Side-chain swaps in a minibinder for a bacterial DUF4304 protein

A tyrosine sits on a strand of this bacterial DUF4304 domain-containing protein, among glutamines and other polar residues, offering a binder both a ring to lean on and a hydroxyl to hydrogen-bond with. The starting design for this site was a 64-residue minibinder with three helices. All structures and binding outcomes here were computed, and none came from experiment.

Target sequence: MSKKPREIFLKGCNEIAEVLILHGFKVAQKGQTVSKRPNKDITLQVYFQSSHYNDENSVTIIPHITVYSKAVKTFDIKAYKNEYCTGIVWGKQLCYILGAEYKIWNLAKTSYARTVSEIQKALTDTVLPLFDVFCKSSDEIIEYGITQKLDISLSYFLVFGGKETAEQVFQTKINQCRYKGQYMKLYNTLLNMKEDNIDPKYNEFVGAGEMKMAYLQGLRLR

Starting binder: MTFEEELEDEIEKLAKEYGDSDELYDELEKAATKVAKKYPDESHGYYAMFPFIFEKAEKIVKKQ

In silico complex, binder last:
Amino acid sequence: MSKKPREIFLKGCNEIAEVLILHGFKVAQKGQTVSKRPNKDITLQVYFQSSHYNDENSVTIIPHITVYSKAVKTFDIKAYKNEYCTGIVWGKQLCYILGAEYKIWNLAKTSYARTVSEIQKALTDTVLPLFDVFCKSSDEIIEYGITQKLDISLSYFLVFGGKETAEQVFQTKINQCRYKGQYMKLYNTLLNMKEDNIDPKYNEFVGAGEMKMAYLQGLRLR
Amino acid sequence: MTFEEELEDEIEKLAKEYGDSDELYDELEKAATKVAKKYPDESHGYYAMFPFIFEKAEKIVKKQ
């Protein structure tokens, strides 16, 4: 009578998704992905990551919240020289949106109902209001991202905000980063490289590719 | 061979092997995780790619 972990996982995904369906989201990939296209450019997405180590007692679900832009995708493919770019504008695991340490929810056995309820509440109370921001105009999204210091993709600012705005955002991000020395070391290296030798697809460290892309787009740090 | 090239090879292989099955998605996640560990400099945040990996596999399955 017990069900395979995969069946329990998908059942949980589809039950959680009901609160999103009420808001116009559509289910795909047998319930693992729930998405909405509020306009021609933006896709709002919730993806439920599983684990291949699931068993009768532990059925992992890790929700990921992501916003994509078609215009950013087109830009990134060219700017990063990478056909696999998806156009990410912003994304974060649900637990980090809630301000928690890394957390894994469990759908197994007696944890099932509480996990479904907790994630549904987080989606309704926290995620949907955040998604509403991304349904606004590009000018409003840019304003929100700057004033609330939301980690919006630099590409979004380049596409919709212009070079001057993107350069200011890029400078602010580097100035506030824990690893500023590492970024500045890379930047100084780029100043002495031929542009043909700069590969923004390759990330020596988190953010290296974005710095290389920014440099190739003509952004400069003070 | 790049992270994306090896990942594409795994997607094709798994789509052929598992077809339109629930197991396909588990196998795709497992394979993508293994490939990402081989290319740590290229695969930061690879979990965000999983829905697109699934979409690519589904297109291959439909063409079979």

That tyrosine is the target's Y47. Below, swapped residues always belong to the binder, and the partners they touch belong to the target. Each variant was built on the running best and compared with it.

The first variant swapped E to Q at position 8 and H to V at position 44. E8 had rested against Y84, and H44 against N203 and V206. Predicted binding was essentially unchanged, so the starting design stayed. V44 kept only V206 and Q8 had no steady partner, suggesting that the lost contacts mattered little.

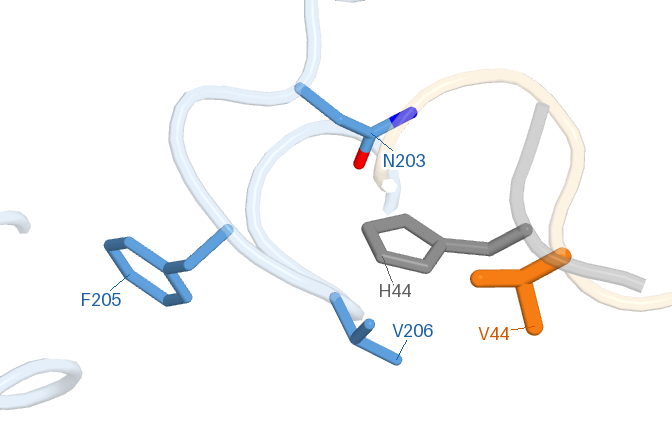
H to V at position 44 near target N203, F205 and V206, with the old side chain gray, the new one orange and target residues blue. Each close-up shows one of several predicted models, with close polar atoms joined by dashes; the description keeps to bonds found in a majority of the models.

In helix 2 came E to D at position 23, which had no steady partner, and D to E at position 26, which formed a salt bridge with R6. The predicted effect was neutral, and neither was kept. E26 still touched R6 without the bridge, so that charge pair seemed dispensable.

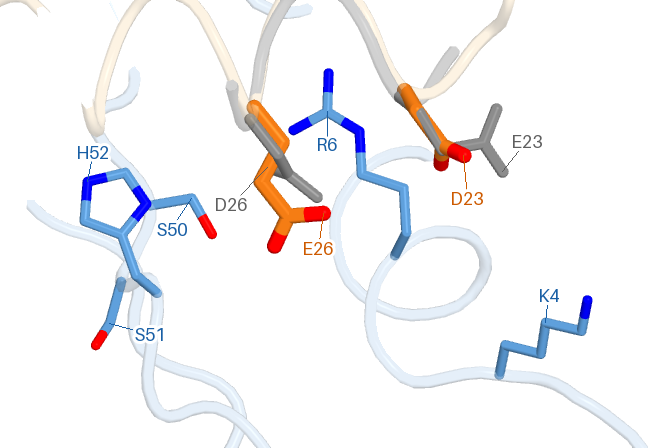
E to D at position 23 and D to E at position 26, near target K4, R6 and H52.

Next were E to Y at position 29 and D to A at position 41. E29 had hydrogen-bonded to Q32 and Y47, and D41 to Y202 and the backbone of N203. The pair was predicted to destabilize the complex severely. No reliable binding arrangement emerged; a bulky ring may have fitted poorly among E29's polar partners, though either swap could have been responsible.

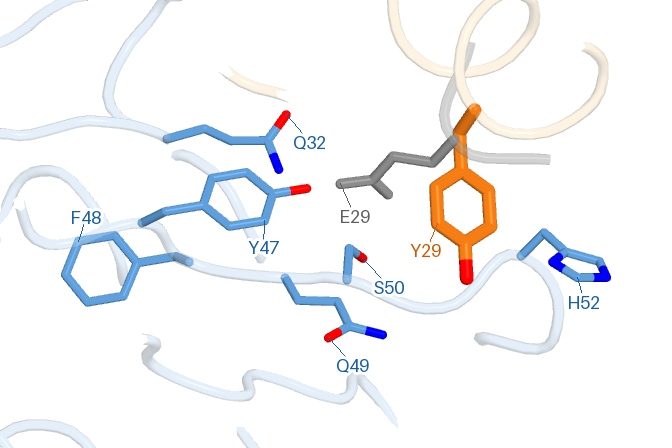
E to Y at position 29, near target Q32, Y47 and S50.

Another variant combined E to R at position 4 with F to W at position 50. E4 had a hydrogen bond to N82, contact with Y84 and a salt bridge to K201, while F50 lay against the target's Y47. The modelled interaction got far weaker, and the binder could not be placed with confidence. Repulsion from K201 and crowding by tryptophan were both plausible causes.

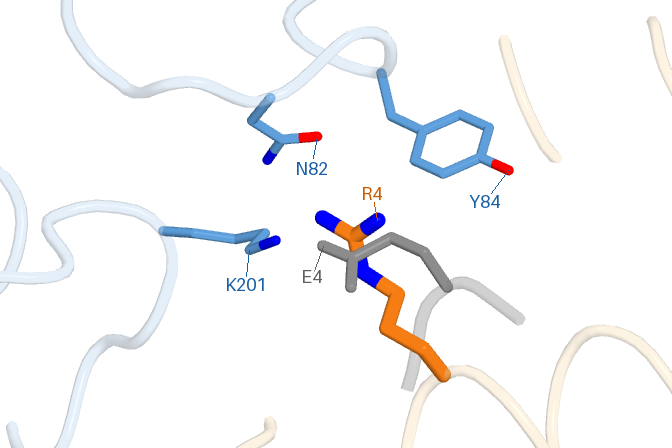
E to R at position 4, near target N82, Y84 and K201.

Y to F at position 25 came with F to D at position 54. Y25 had leaned on the target's Q29 and K30, and F54 on Q29, Q32 and Y47. This was expected to reduce affinity sharply. The binder's placement became uncertain, perhaps because a short, charged aspartate could not cover the surface that a ring had.

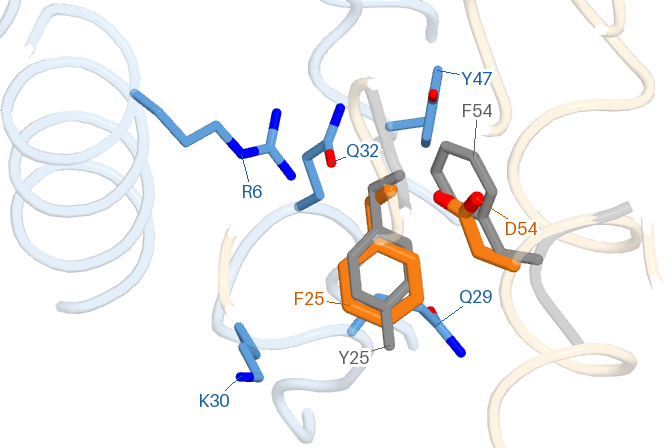
Y to F at position 25 and F to D at position 54, near target Q29, K30, Q32 and Y47.

Still on the starting design, E to Y at position 8 and F to M at position 50 changed residues touching Y84 and Y47, respectively. This variant was predicted to bind much more tightly and became the running best. Both positions kept their partners, while the binder's T2 and E5 reached K201 and its D41 left Y202. An aromatic neighbor may have suited Y84, and flexible methionine may have molded to Y47, but their shares could not be separated.

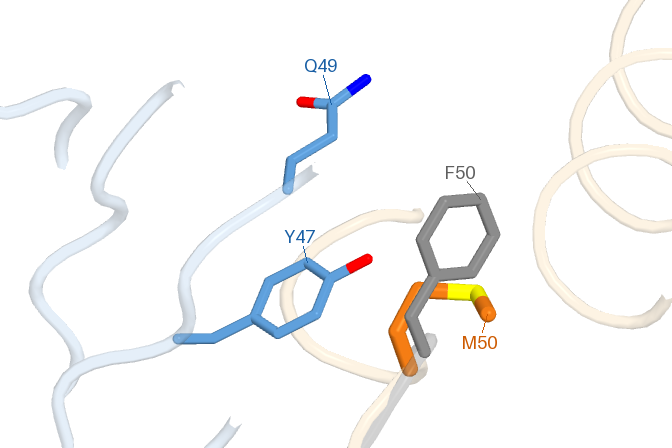
F to M at position 50, near target Y47 and Q49.

D to E at position 26 returned, now with Y to E at position 47. D26 had bridged to R6, and the binder's own Y47 had touched Q49 and H64. The predicted effect was positive, and both were carried forward. E26 lay against R6 without a salt bridge, and E47 touched only H64. The earlier neutral result with E26 hinted that position 47 mattered more, though the contacts did not explain the gain.

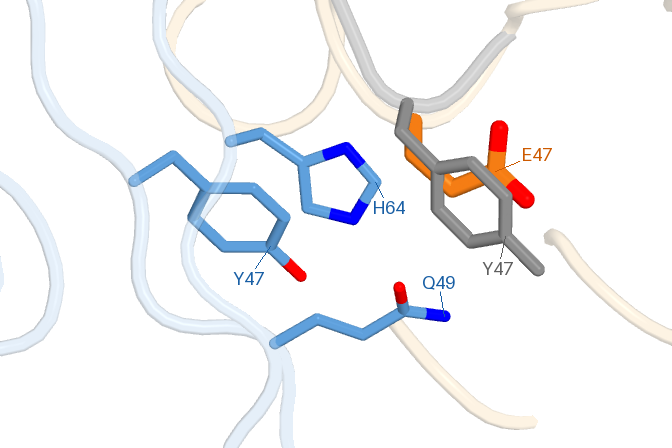
Y to E at binder position 47, near target Y47, Q49 and H64.

Then came D to I at position 41, which touched F205, and P to V at position 51, which sat on T33, Q45 and Y47. The modelled interaction got weaker. V51 kept those partners, but I41 only grazed V206, and the binder's A48 and F52 lost Y68. Helix 3 may have shifted, or isoleucine may have suited the largely polar target loop poorly.

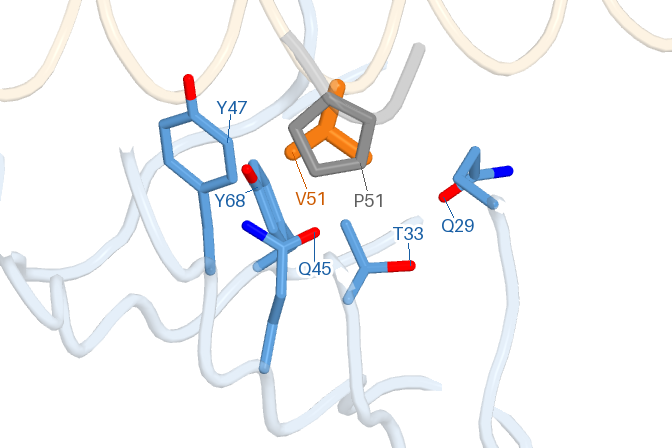
P to V at position 51, near target T33, Q45, Y47 and Y68.

Y to F at position 25 was paired with E to D at position 29. Y25 had contacted Q29 and K30, while E29 hydrogen-bonded to Q32, Y47 and the S50 backbone. The variant was predicted to bind more weakly. F25 held its contacts, but D29 merely touched H52, probably because aspartate was one carbon too short to make those bonds.

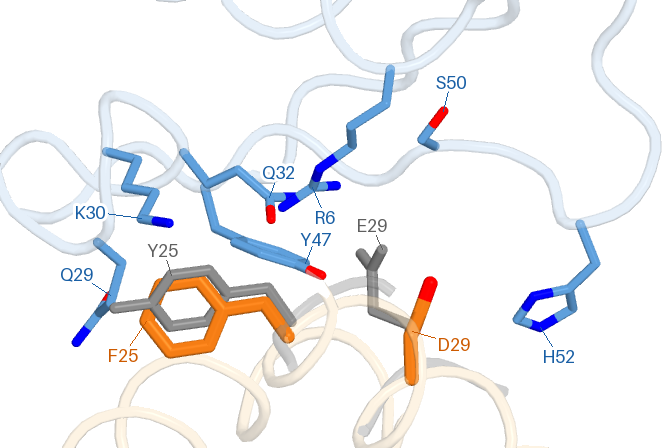
Y to F at position 25 and E to D at position 29, near target Q29, K30, Q32, Y47 and H52.

D to N at position 41 and F to A at position 52 replaced a loop residue touching F205 and a helix 3 ring resting on Y68 and T86. Together they were expected to enhance affinity, and they joined the running best. N41 hydrogen-bonded to the backbone of N203 and E204, and the binder's E42 also engaged N203, while A52 had no lasting contact. Unlike aspartate, asparagine can donate hydrogen bonds, a plausible advantage here, although neither swap was tested alone.

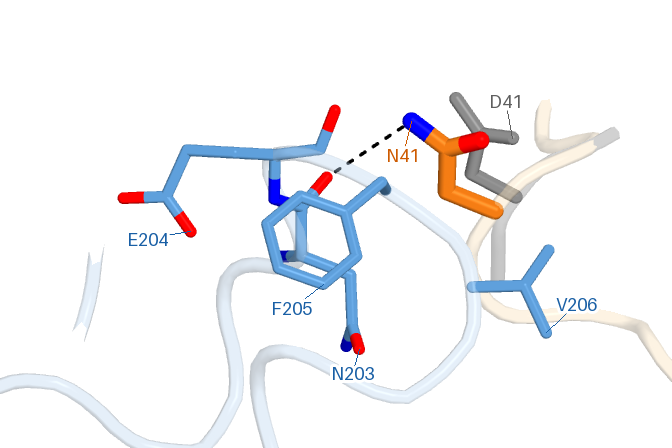
D to N at position 41, near target N203, E204 and F205.

A to T at position 31 and K to E at position 34 altered helix 2 residues with no steady target partners. Expected affinity held level, and the running best stood. The new residues also stayed off the interface, which probably explained why even a charge reversal made little difference.

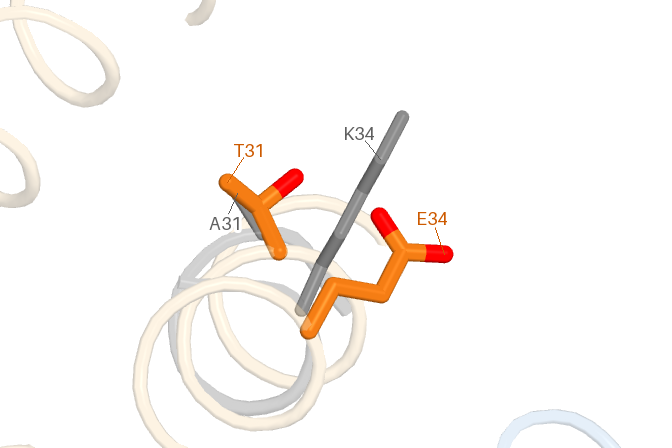
A to T at position 31 and K to E at position 34, with no target residue close enough to draw.

The next swaps were Y to L at position 8, beside Y84, and E to Q at position 29, which bonded to Q32, Y47 and S50. The predicted effect was negative. L8 still met Y84, but the binder's Q29 touched H52 and kept only the S50 backbone bond. That network may have needed a carboxylate, though losing the ring at position 8 could also have hurt.

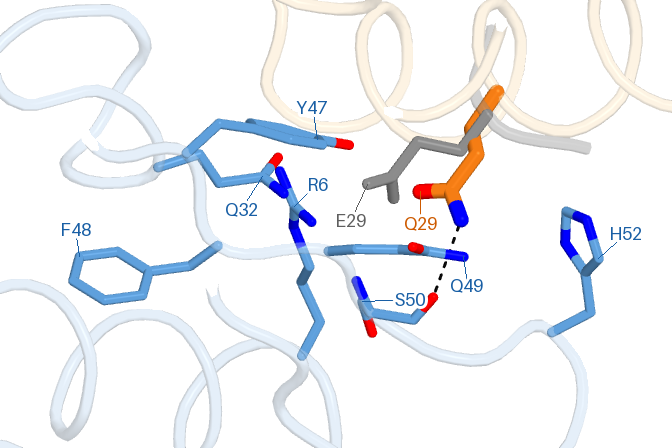
E to Q at position 29, near target Q32, Y47, S50 and H52.

E to D at position 4 accompanied F to I at position 54. E4 had engaged N82 and Y84, and F54 had spanned Q29, Q32 and Y47. These swaps were predicted to destabilize the complex. D4 preserved its contacts, whereas I54 reached only Q29 and the binder's E29 lost S50. Isoleucine seemed too small for the patch.

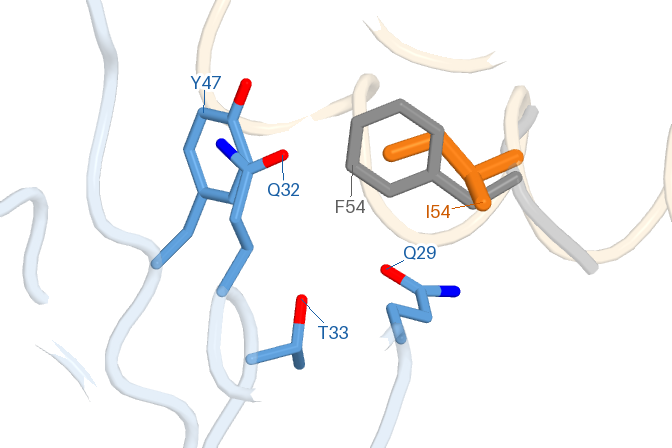
F to I at position 54, near target Q29, Q32 and Y47.

In helix 3, Y to L at position 46 removed a ring that just brushed Q49, and E to I at position 47 changed the neighbor of H64. The modelled interaction was about as strong as before, and neither was adopted. L46 had no stable partner, while I47 touched H64 and the target's Y47. A negative charge was apparently unnecessary there.

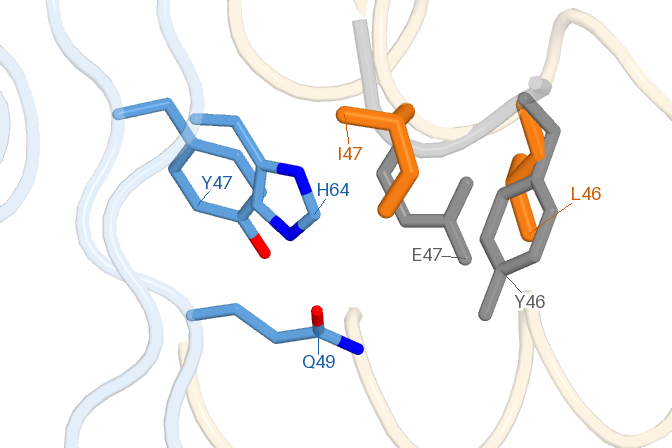
Y to L at position 46 and E to I at position 47, near target Y47, Q49 and H64.

Y to F at position 25, against Q29 and K30, was retried with P to T at position 51, against T33, Q45 and Y47. Predicted affinity hardly moved, leaving the running best in place. F25 kept its partners, and T51 gave up Y47 but hydrogen-bonded to Q45. The Y25 hydroxyl thus looked optional, pointing to D54 and D29 as the trouble in the earlier F25 variants.

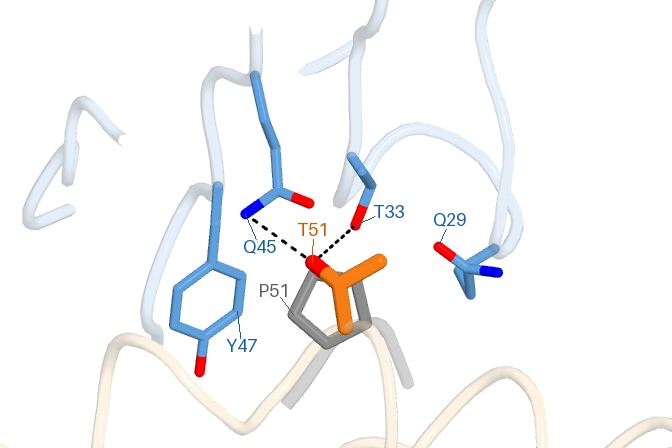
P to T at position 51, near target T33, Q45 and Y47.

E to D at position 4, beside N82 and Y84, reappeared with E to Q at position 47, beside H64. The predicted effect was negligible, and the pair was set aside. Both residues retained their contacts, strengthening the suspicion that I54, rather than D4, had caused the earlier loss.

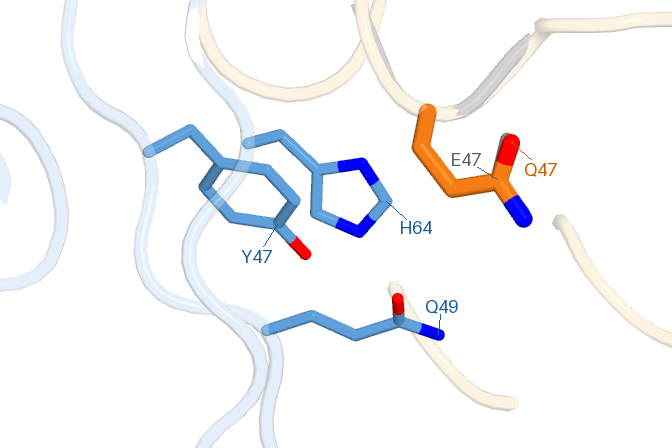
E to Q at binder position 47, near target Y47, Q49 and H64.

E to S at position 29 was combined with T to L at position 33. E29 had bonded to Q32, Y47 and S50, while the binder's T33 had no regular partner. The variant was predicted to bind far more weakly. No dependable pose remained to inspect; serine was probably too short for the network, though leucine may have contributed.

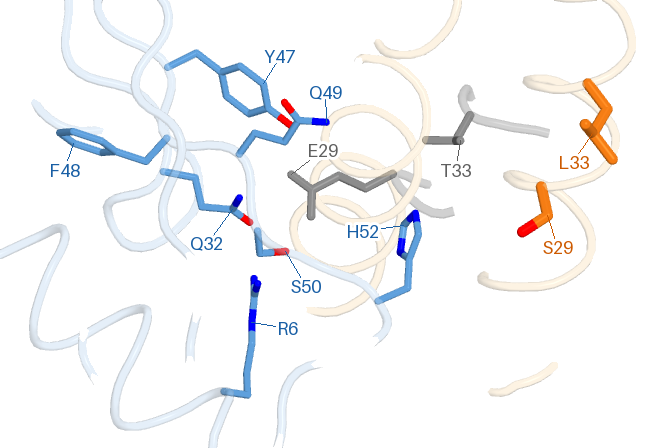
E to S at position 29 and T to L at position 33, overlaid on the earlier design's pose near target Q32, Y47 and S50.

Y to S at position 25 and E to V at position 47 changed the ring lying on Q29 and K30 and the side chain touching H64. They were expected to reduce affinity. S25 hydrogen-bonded to R6 instead, and V47 touched the target's Y47, Q49 and H64. Since position 47 had tolerated isoleucine, the missing ring was the likelier cause.

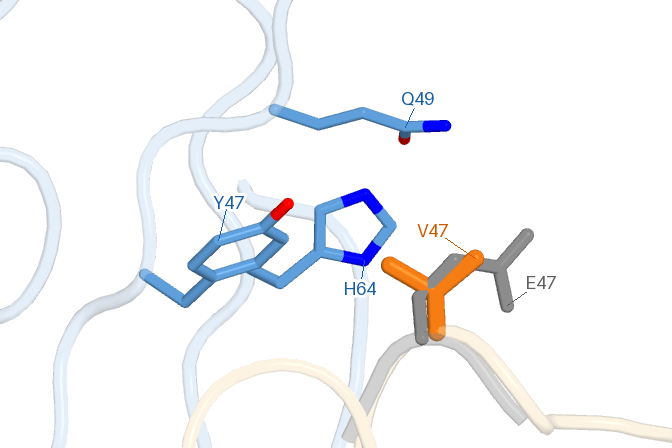
E to V at binder position 47, near target Y47, Q49 and H64.

The overall best design carried Y8, E26, N41, E47, M50 and A52. Its interface was confidently modelled, and it was predicted to bind far more tightly than the start.

Final binder: MTFEEELYDEIEKLAKEYGDSDELYEELEKAATKVAKKYPNESHGYEAMMPAIFEKAEKIVKKQ

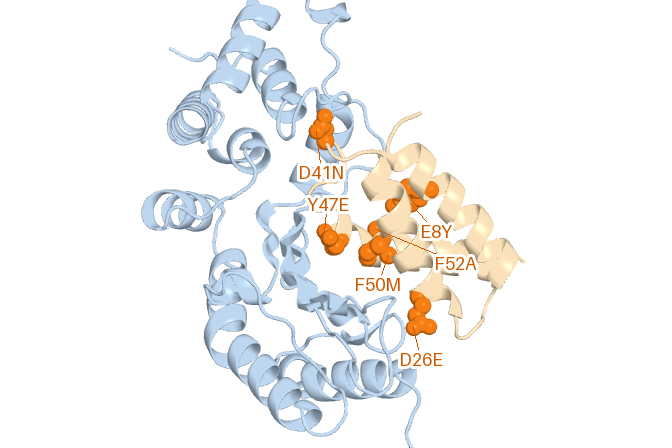
The whole final complex, with the target pale blue, the binder pale orange and side chains that differ from the start as orange spheres.

The predictions favored a binder that surrounded the target's Y47, with glutamate at position 29 for hydrogen bonds, phenylalanine at 54 for broad coverage, and methionine at 50 and proline at 51 alongside. Farther out, they favored a ring at 25 against Q29 and K30, an acidic residue at 4 for N82, tyrosine at 8 against Y84, and asparagine at 41 for the backbone of N203 and E204. Binder position 47 accepted glutamate, glutamine or isoleucine, and 52 did not need its ring. Because swaps came in pairs, these preferences remained inferences. The changes to avoid, by the same predictions, were replacing E29, removing the rings at 25 or 54 and, less certainly, placing a positive charge at 4, a nonpolar residue at 41 or tryptophan at 50.